Reading a binding site: a minibinder on a tyrosine-bearing loop

The most distinctive feature of this site is a tyrosine on a target loop, a broad aromatic ring with a polar tip, ringed by backbone that a binder can hydrogen-bond. The target is phosphoribosylaminoimidazole synthetase from Euryarchaeota, possibly a single domain of it. The binder is a 63-residue helical minibinder. Structures and outcomes alike are computed by a model; nothing here is measured in an assay.

Target sequence: MIWHRGVIQKLTASGLFYECFVIGAKIRAPINDTLFLDIYYDPTTKSYSYGLVDSELPYKGDKRILGWDDYPHEGIKEMKALKSYPHHFQFRKNEKWVFDDSPLRGDIMKDIEVVIKAVSEYLRSSTTV
Starting binder sequence: STRAKFILARTVALNVTDPADRRAGLRVLLEIARAEPDPEARSHMLQNLRAMARNDGMPDVLQ

Predicted starting complex, target first:
């Protein structure tokens, strides 16, 4: 799992993630006890999925807030209209996914910098306690 | 627990946008980390806090 070290170093240096775990084929990076980033990456195919998860979301099964992946979702017409297809950014609006163009192309070290910035922006858009 | 206090205070600090409030949040985190009796846990908290302070442009908070 040679790509994991470089990614973990970038995540740690960002100051956003309290911990980083390698769990089988993924990295999980908790921000706090309920919010974490999951990173799936296959260095052979350059296929990827990066998702920000809130375990307290009420949805069954998939508690992602937003994410980037390159899965083609062949049954979704909105997806095929994207200029970046099959690469896409998706975010949850209520219970449904909204799909948008993504700049990510499966270069994990470049991709993770974009992901880190987006997580930082998400956190700063939240209300204070 | 000290870990629980650190995680809660950290969550608040990450949401704050005002620089003066952000600086105050980092100082609170420093006090909590210094109170952690386990040296390995304390080192981990301080390491995390150093990364936060550097990315906020406030490394002086930790002096």
């Amino acid at each position: 799992m040679i790509w994991h070290r470089g990614v973990i170093q970038k995540l740690t240096a960002s100051g956003l993630f309290y911990e980083c775990f390698v769990i089988g084929a993924k990295i999980r990076a908790p921000i706090n006890d309920t919010l974490f980033l999951d990173i799936y990456y296959d260095p052979t195919t350059k296929s990827y999925s990066y998702g920000l998860v809130d375990s307290e979301l009420p949805y069954k099964g998939d508690k992602r807030i937003l994410g980037w992946d390159d899965y083609p979702h062949e049954g979704i017409k909105e997806m095929k209209a994207l200029k970046s297809y099959p690469h896409h950014f998706q975010f949850r609006k209520n219970e449904k996914w909204v799909f948008d163009d993504s700049p990510l192309r499966g270069d994990i070290m470049k991709d993770i910098e974009v992901v880190i910035k987006a997580v930082s922006e998400y956190l700063r858009s939240s209300t204070t306690v | 627990s000290t870990r629980a206090k650190f995680i809660l205070a950290r969550t608040v600090a990450l949401n704050v946008t005002d620089p003066a409030d952000r600086r105050a949040g980092l100082r609170v985190l420093l006090e909590i980390a210094r109170a952690e009796p386990d040296p390995e846990a304390r080192s981990h908290m301080l390491q995390n806090l150093r990364a936060m302070a550097r990315n906020d442009g406030m490394p002086d908070v930790l002096q």

The tyrosine is target Y18. In the starting model, binder F6, I7 and R10 on helix 1 and H44 and N48 on helix 3 all pack against it. R10 also hydrogen-bonds the backbone of target G15, L16 and I31, while H44 and N48 do the same for Y18 and F17. Around this core, R3 forms salt bridges with target E19 and D33, T11 hydrogen-bonds N32, L14 packs on L123, and N55 hydrogen-bonds the backbone of A13 and S14. Binder R22 lies close to target R124, a pairing of like charges.

Each mutant below is compared with the incumbent, the best design so far. Its substitutions are kept only if it is predicted to be better. Try to answer each question before reading on.

Would swapping the incumbent for the R3Y/R22Q mutant, changed on helices 1 and 2, improve the predicted binding?
Result: No, a large predicted setback; the incumbent stays. R3 holds target E19 and D33 by salt bridges, and R22 sits near the like-charged R124. The model finds no reliable placement for the mutant. Tyrosine carries no positive charge to offer the two acids, which may contribute, but the paired changes cannot be separated.

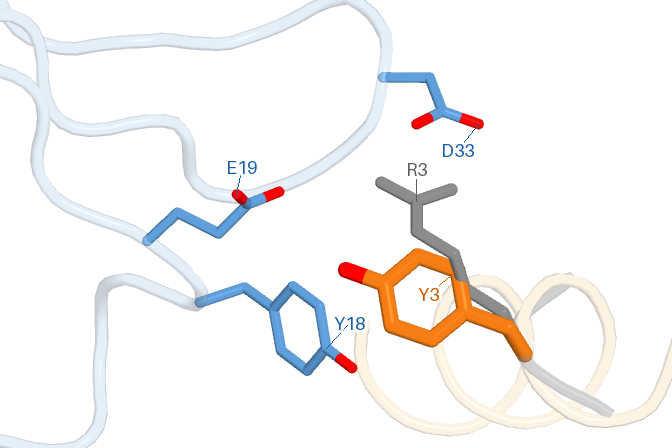
R3Y in orange over the gray arginine, placed on the earlier pose, with target Y18, E19 and D33 in blue. Only one of the repeated predictions is pictured each time, with dashes for its possible hydrogen bonds; only those that persist from model to model count as bonds in the text.

Label the A4E/Q47E mutant, with one substitution on helix 1 and one on helix 3, as gain, loss or neutral for predicted binding.
Result: Gain, a plain one, and both substitutions carry forward. Neither A4 nor Q47 makes a steady contact with the target, and neither glutamate does afterward. Both changes add negative charge, but the contacts do not explain the benefit, nor show which substitution provides it.

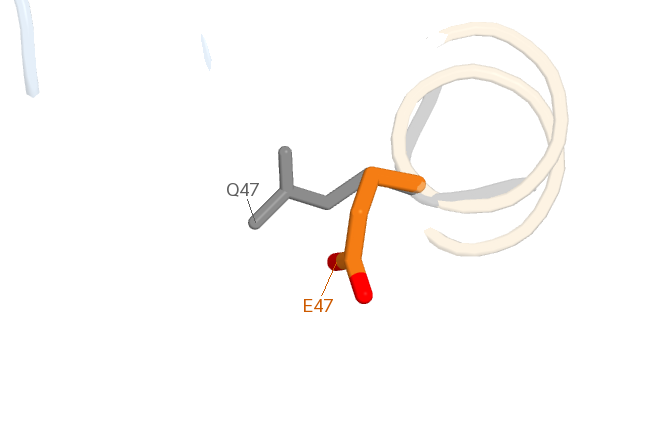
Q47E, with the new glutamate in orange and the old glutamine in gray; no target residue is close enough to be drawn.

What does N55Y, on helix 3, do to the binder's predicted affinity for the target?
Result: It lowers it, by a large margin, so the incumbent stays. The N55 side chain hydrogen-bonds the backbone of target A13 and S14 and packs on S14. With tyrosine the model no longer settles on a dependable pose. A likely reason is size: a bulky ring replaces a compact amide that fits closely here.

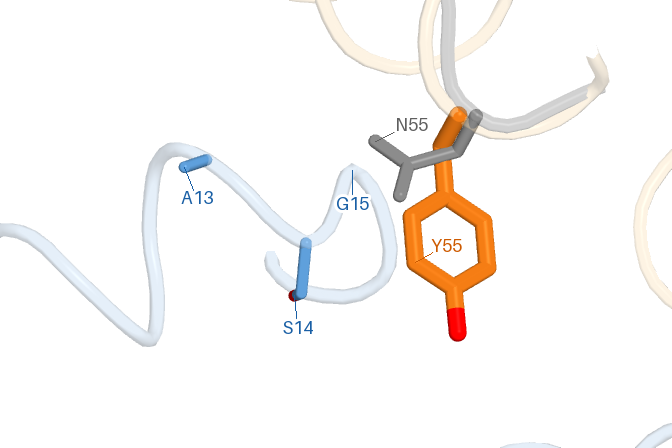
N55Y in orange over the gray asparagine, placed on the earlier pose, beside target A13, S14 and G15.

Categorise N15K, near the end of helix 1: affinity-enhancing, affinity-reducing or affinity-neutral?
Result: Affinity-enhancing, by prediction, and plainly so; K15 joins the incumbent. In the design it replaces, N15 only grazes target L123, R124 and S126, and the lysine touches the same three residues just as lightly. The substitution brings a longer side chain and a positive charge, yet the contacts hardly change and leave the gain unexplained.

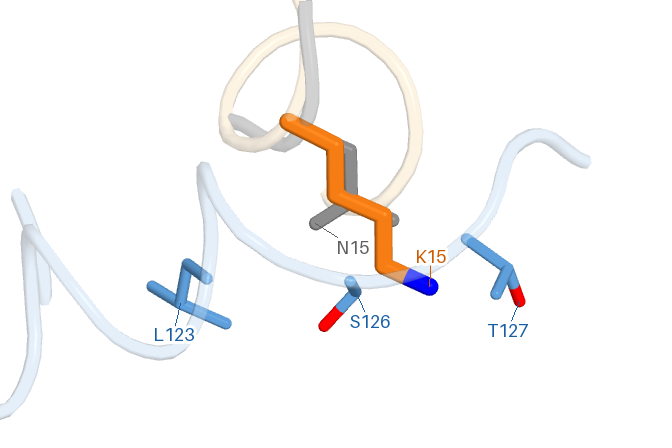
N15K, lysine in orange and asparagine in gray, with target L123, S126 and T127.

I would be grateful to learn whether the N48D mutant, altered on helix 3, is expected to keep, gain or lose binding to the target.
Result: It is likely to lose binding, and heavily; the incumbent stays. The N48 side chain hydrogen-bonds the backbone of target F17 and packs on Y18. Aspartate is almost the same size, but the model gives it no trustworthy pose. The probable culprit is the exchange of a neutral amide for a negatively charged acid.

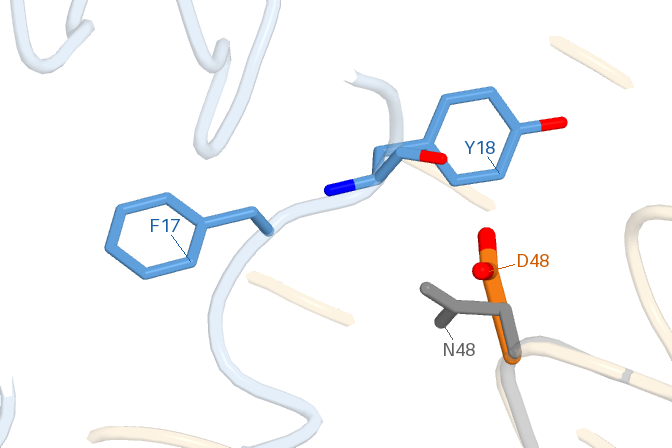
N48D in orange over the gray asparagine, placed on the earlier pose, next to target F17 and Y18.

Would the K15M/N55T mutant, changed on helices 1 and 3, be a predicted improvement on the incumbent?
Result: No, it is a large predicted setback, and neither substitution is kept. K15 makes only slight contact with target L123, R124 and S126, while N55 hydrogen-bonds the backbone of A13 and S14. The mutant has no reliable pose. Threonine is shorter than asparagine and lacks its amide, which may cost that anchor, though K15M changes at the same time and the blame cannot be divided.

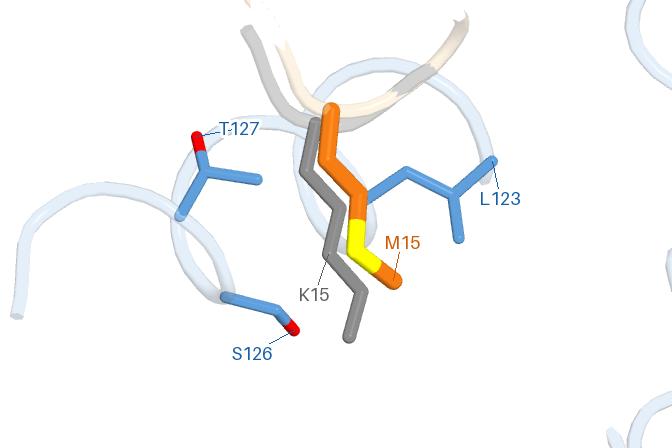
K15M, methionine in orange and lysine in gray, with target L123, S126 and T127.

Label H44M, on helix 3, as gain, loss or neutral with respect to predicted binding.
Result: Loss, of plain size; H44 stays. The histidine packs on target Y18 and its side chain hydrogen-bonds that residue's backbone. Methionine still packs on Y18 and adds E19, and binder R10 picks up a hydrogen bond to the backbone of F17, but the bond from position 44 is gone. The inference is that greasy contact does not make up for the lost polar one.

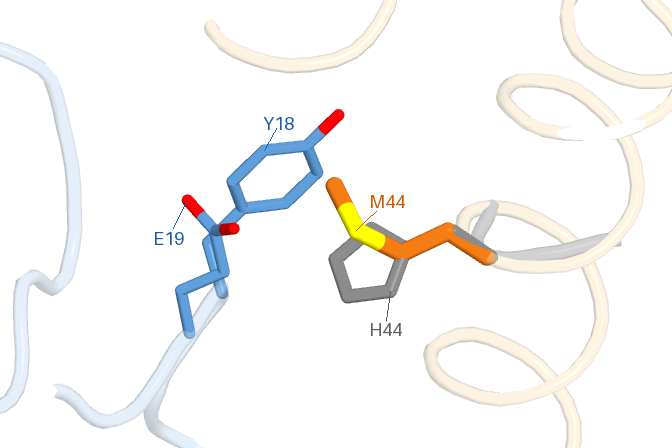
H44M, methionine in orange and histidine in gray, with target Y18 and E19.

What does D56P, near the end of helix 3, do to predicted affinity?
Result: It lowers it, by a large margin, and the incumbent stays. D56 makes a salt bridge with target R124 in the starting model but only grazes it in the incumbent, and proline makes no steady contact at all. So slight a contact seems too little to account for so large a drop. Proline fits poorly within helices, so damage to the binder's own shape is a plausible cause.

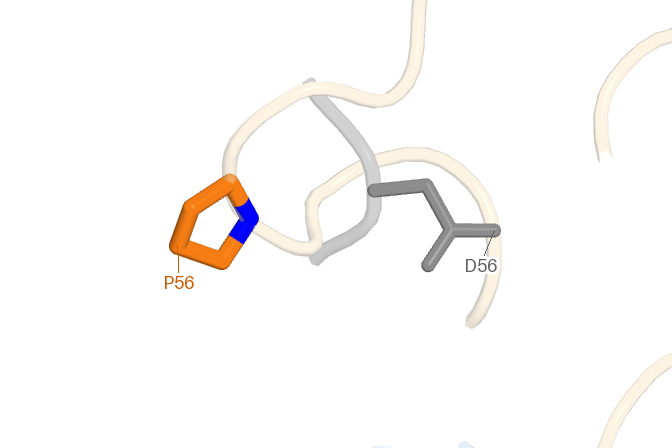
D56P, proline in orange, with the old binder's aspartate in gray laid onto the new pose; no target residue is close enough to be drawn.

Categorise K15F, on helix 1: affinity-enhancing, affinity-reducing or affinity-neutral?
Result: Affinity-reducing, by a plain predicted margin, so K15 stays. The lysine grazes target L123, R124 and S126, whereas phenylalanine packs properly on L123 and T127. More contact therefore comes with a worse prediction. One reading is that the lysine's positive charge is worth more here than added greasy surface.

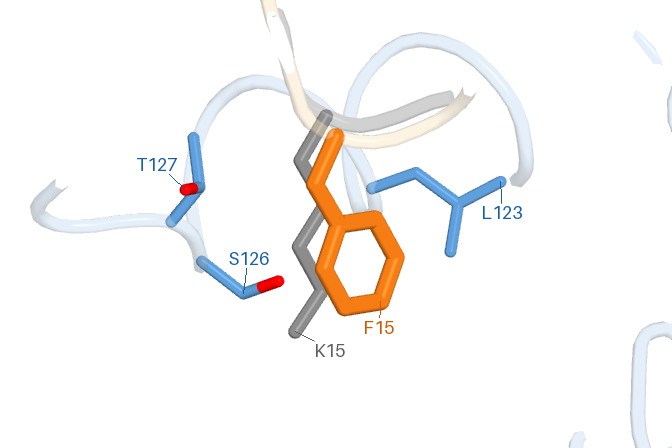
K15F, phenylalanine in orange and lysine in gray, with target L123, S126 and T127.

Is the T11L/R22M mutant, altered on helices 1 and 2, expected to keep, gain or lose binding to the target?
Result: It is likely to lose binding, by a large margin; the incumbent stays. T11 hydrogen-bonds target N32, while L11 packs on V129 instead. R22 sits near like-charged R124, and M22 merely grazes it. The whole pose shifts. Leucine cannot form the threonine's hydrogen bond, which may matter, but the second change keeps this from being a clean test.

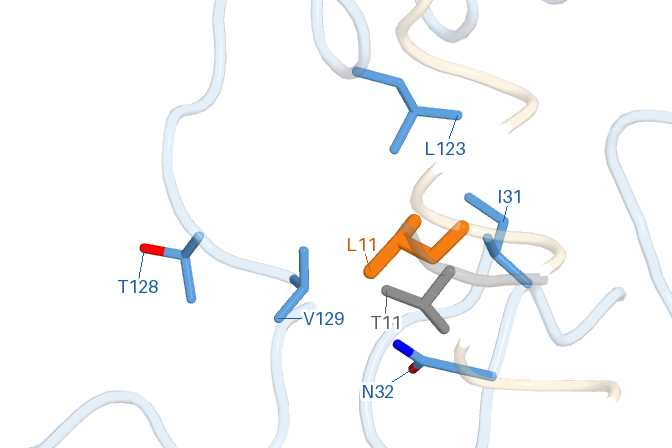
T11L, leucine in orange and threonine in gray, among target I31, N32, L123, T128 and V129.

Would swapping the incumbent for the N55D mutant, changed on helix 3, improve predicted binding?
Result: No, it is a setback of plain size, and N55 stays. The asparagine's hydrogen bonds to the backbone of target A13 and S14 disappear, though aspartate still packs on S14. Elsewhere, binder K15 gains packing on L123. Since the two side chains are nearly the same size, the change from neutral amide to charged acid is the likely reason.

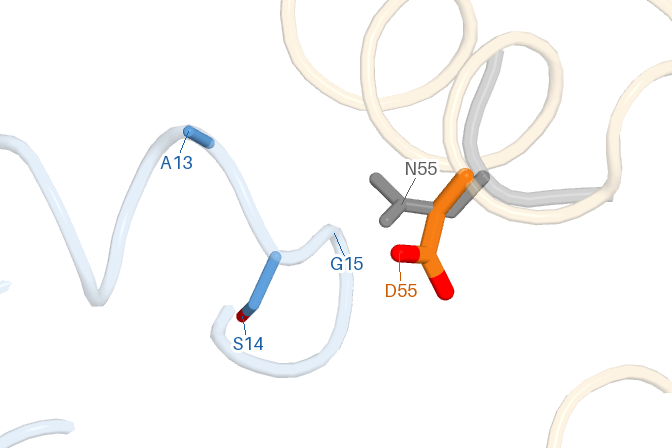
N55D, aspartate in orange and asparagine in gray, with target A13, S14 and G15.

Label the R3F/D56F mutant, changed on helices 1 and 3, as gain, loss or neutral for predicted binding.
Result: Loss, and a large one; both substitutions are dropped. In the incumbent, R3 forms a salt bridge with target D33, and D56 brushes R124. The model offers no dependable pose for the mutant. Phenylalanine has no charge with which to answer D33, a reasonable suspect, but the two changes are not tested apart.

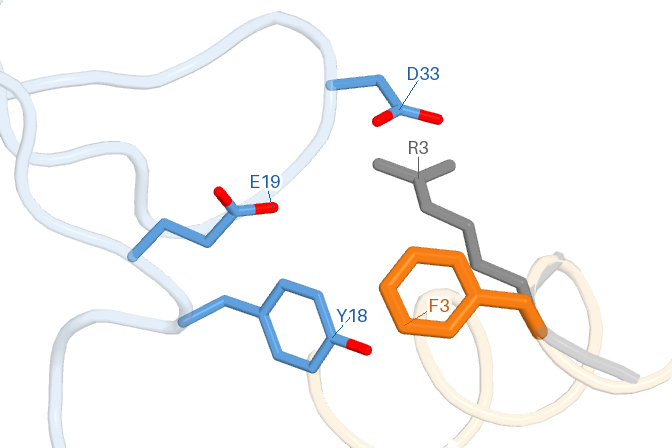
R3F in orange over the gray arginine, placed on the earlier pose, with target Y18, E19 and D33.

What does T11H/V12F, a pair of neighboring substitutions on helix 1, do to the binder's predicted affinity?
Result: It lowers it greatly, and the incumbent stays. T11 hydrogen-bonds target N32 and V12 lightly touches V129. In the mutant, H11 and F12 both pack on V129, the bond to N32 is lost, and binder L14 no longer packs on L123. Two larger side chains probably crowd this stretch, though their effects cannot be told apart.

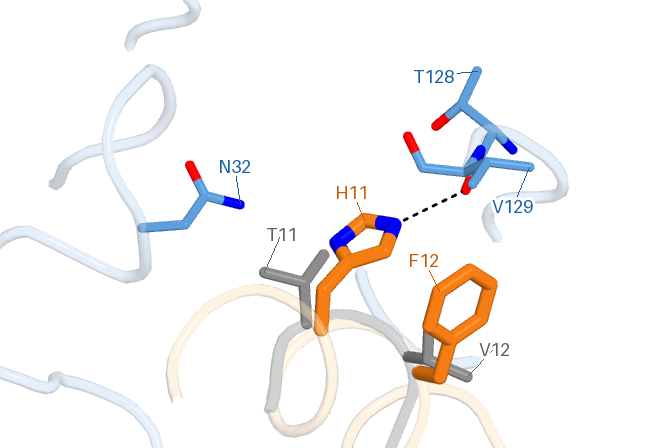
T11H and V12F, new side chains in orange and old ones in gray, with target N32, T128 and V129.

Categorise R3H/R10Y, both on helix 1: affinity-enhancing, affinity-reducing or affinity-neutral?
Result: Affinity-reducing, by a large predicted margin; both arginines stay. R3 pairs with target D33. R10 hydrogen-bonds the backbone of G15, L16 and I31 and packs on F17 and Y18. The mutant has no pose to rely on. Tyrosine lacks arginine's charge and many-handed polar group, a likely handicap at position 10, but the loss belongs to the pair.

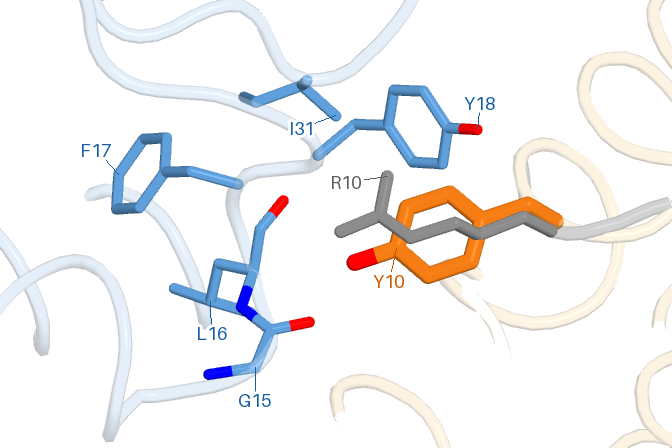
R10Y in orange over the gray arginine, placed on the earlier pose, among target G15, L16, F17, Y18 and I31.

I would be grateful to learn whether the R10L/A51Y mutant, altered on helices 1 and 3, is expected to keep, gain or lose binding.
Result: It is likely to lose binding, again by a large margin, and the incumbent stays. R10 normally grips the loop backbone around target Y18, and A51 lightly touches T12, A13 and G15. In the mutant the binder sits elsewhere: L10 packs on target G61, D62 and K63, and Y51 contacts S49, R64, D69, Y71 and H73. Leucine cannot replace arginine's hydrogen bonds, which may help explain the move, but A51Y may share the blame.

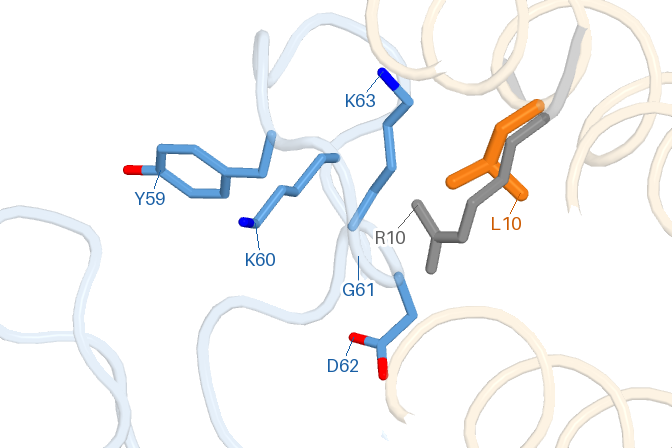
R10L, leucine in orange, with the old binder's arginine in gray laid onto the new pose, near target Y59, K60, G61, D62 and K63.

Would the I7K/N55K mutant, changed on helices 1 and 3, be predicted to improve on the incumbent?
Result: No, it is a large predicted setback, and neither lysine is kept. I7 packs on target Y18 and N32, while N55 hydrogen-bonds the backbone of A13 and S14. No credible pose emerges. Placing a charge where a greasy side chain meets an aromatic ring is a probable cost, but N55K may be just as harmful.

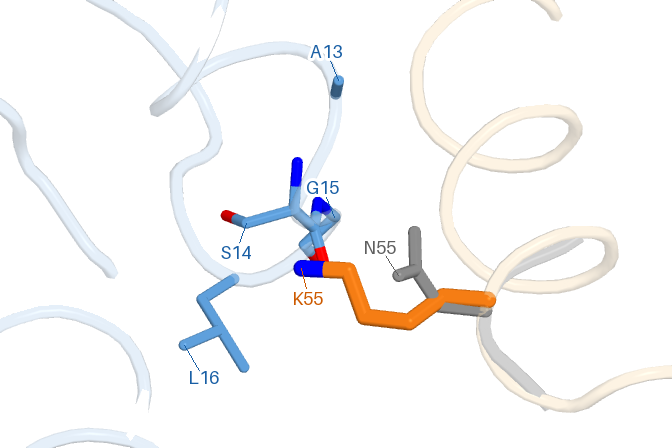
N55K in orange over the gray asparagine, placed on the earlier pose, with target A13, S14, G15 and L16.

Label L14M, on helix 1, as gain, loss or neutral with respect to predicted binding.
Result: Loss, of plain size; L14 stays. The leucine packs on target L16 and L123. Methionine keeps L16 and reaches I31 but gives up L123, and binder T17 stops packing on R124. Both side chains are greasy, so the difference probably lies in shape: the longer, more flexible methionine fills the spot less well.

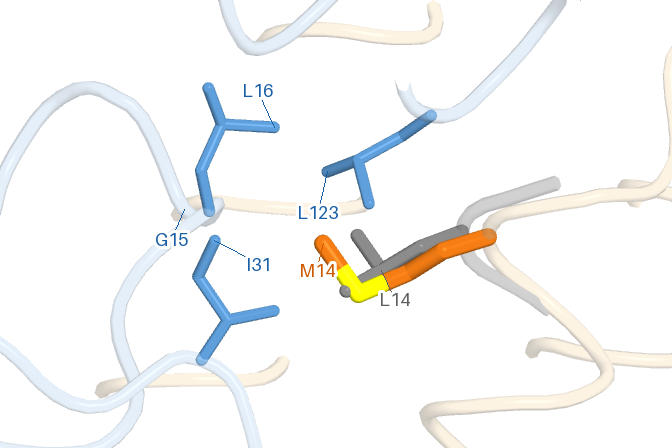
L14M, methionine in orange and leucine in gray, with target G15, L16, I31 and L123.

What does N48G, on helix 3, do to predicted affinity for the target?
Result: It lowers it by a large margin, so N48 stays. The asparagine's hydrogen bond to the backbone of target F17 and its packing on Y18 both vanish, and glycine makes no steady contact. The simplest inference is that glycine has no side chain with which to do either job.

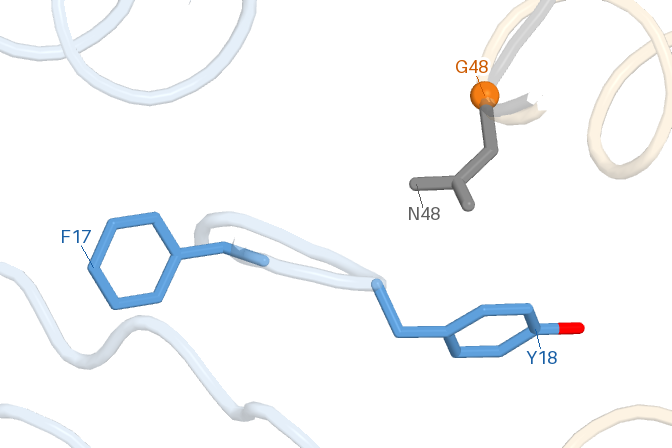
N48G, with the old asparagine in gray and the glycine position in orange, beside target F17 and Y18.

The overall best is therefore the starting design with A4E, Q47E and N15K, predicted to be far better than the start.
Final binder sequence: STREKFILARTVALKVTDPADRRAGLRVLLEIARAEPDPEARSHMLENLRAMARNDGMPDVLQ

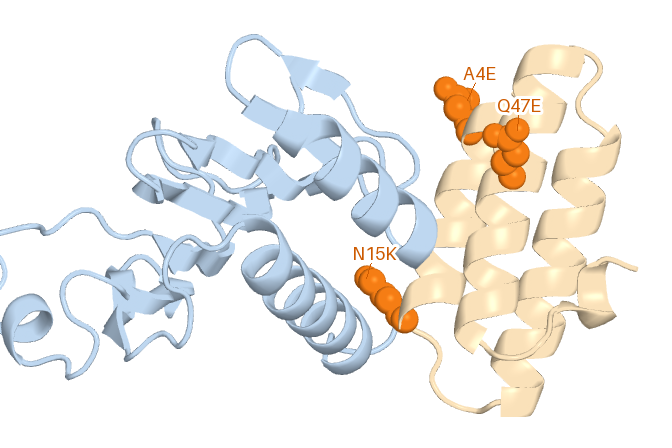
The whole final complex, target in pale blue and binder in pale orange, with the side chains that differ from the start as orange spheres.

What does this target want from a binder? The predictions favor a polar grip on the loop backbone around Y18, backed by greasy packing. The clearest evidence is on helix 3. Position 48 wants asparagine, since both aspartate and glycine fail there alone. Position 55 wants asparagine too: tyrosine and aspartate each lose alone, and threonine and lysine lose in pairs. Position 44 favors histidine over methionine.

On helix 1, position 14 favors leucine over methionine, and position 15 favors lysine over both asparagine and phenylalanine. R3, I7, R10 and T11 look important from their contacts: a positive charge facing D33, a greasy side chain on Y18, an arginine for the loop backbone, and a small polar group for N32. Their replacements were tried only in pairs, so that advice is more tentative. F6 and M52 also touch the target but are untested.

The predictions warn against proline at position 56, against acids in place of the amides at 48 and 55, and against trading a hydrogen bond for greasy contact. They also show that new contacts alone do not promise a better design, and that helpful changes, such as A4E with Q47E, can lie where no contact explains them.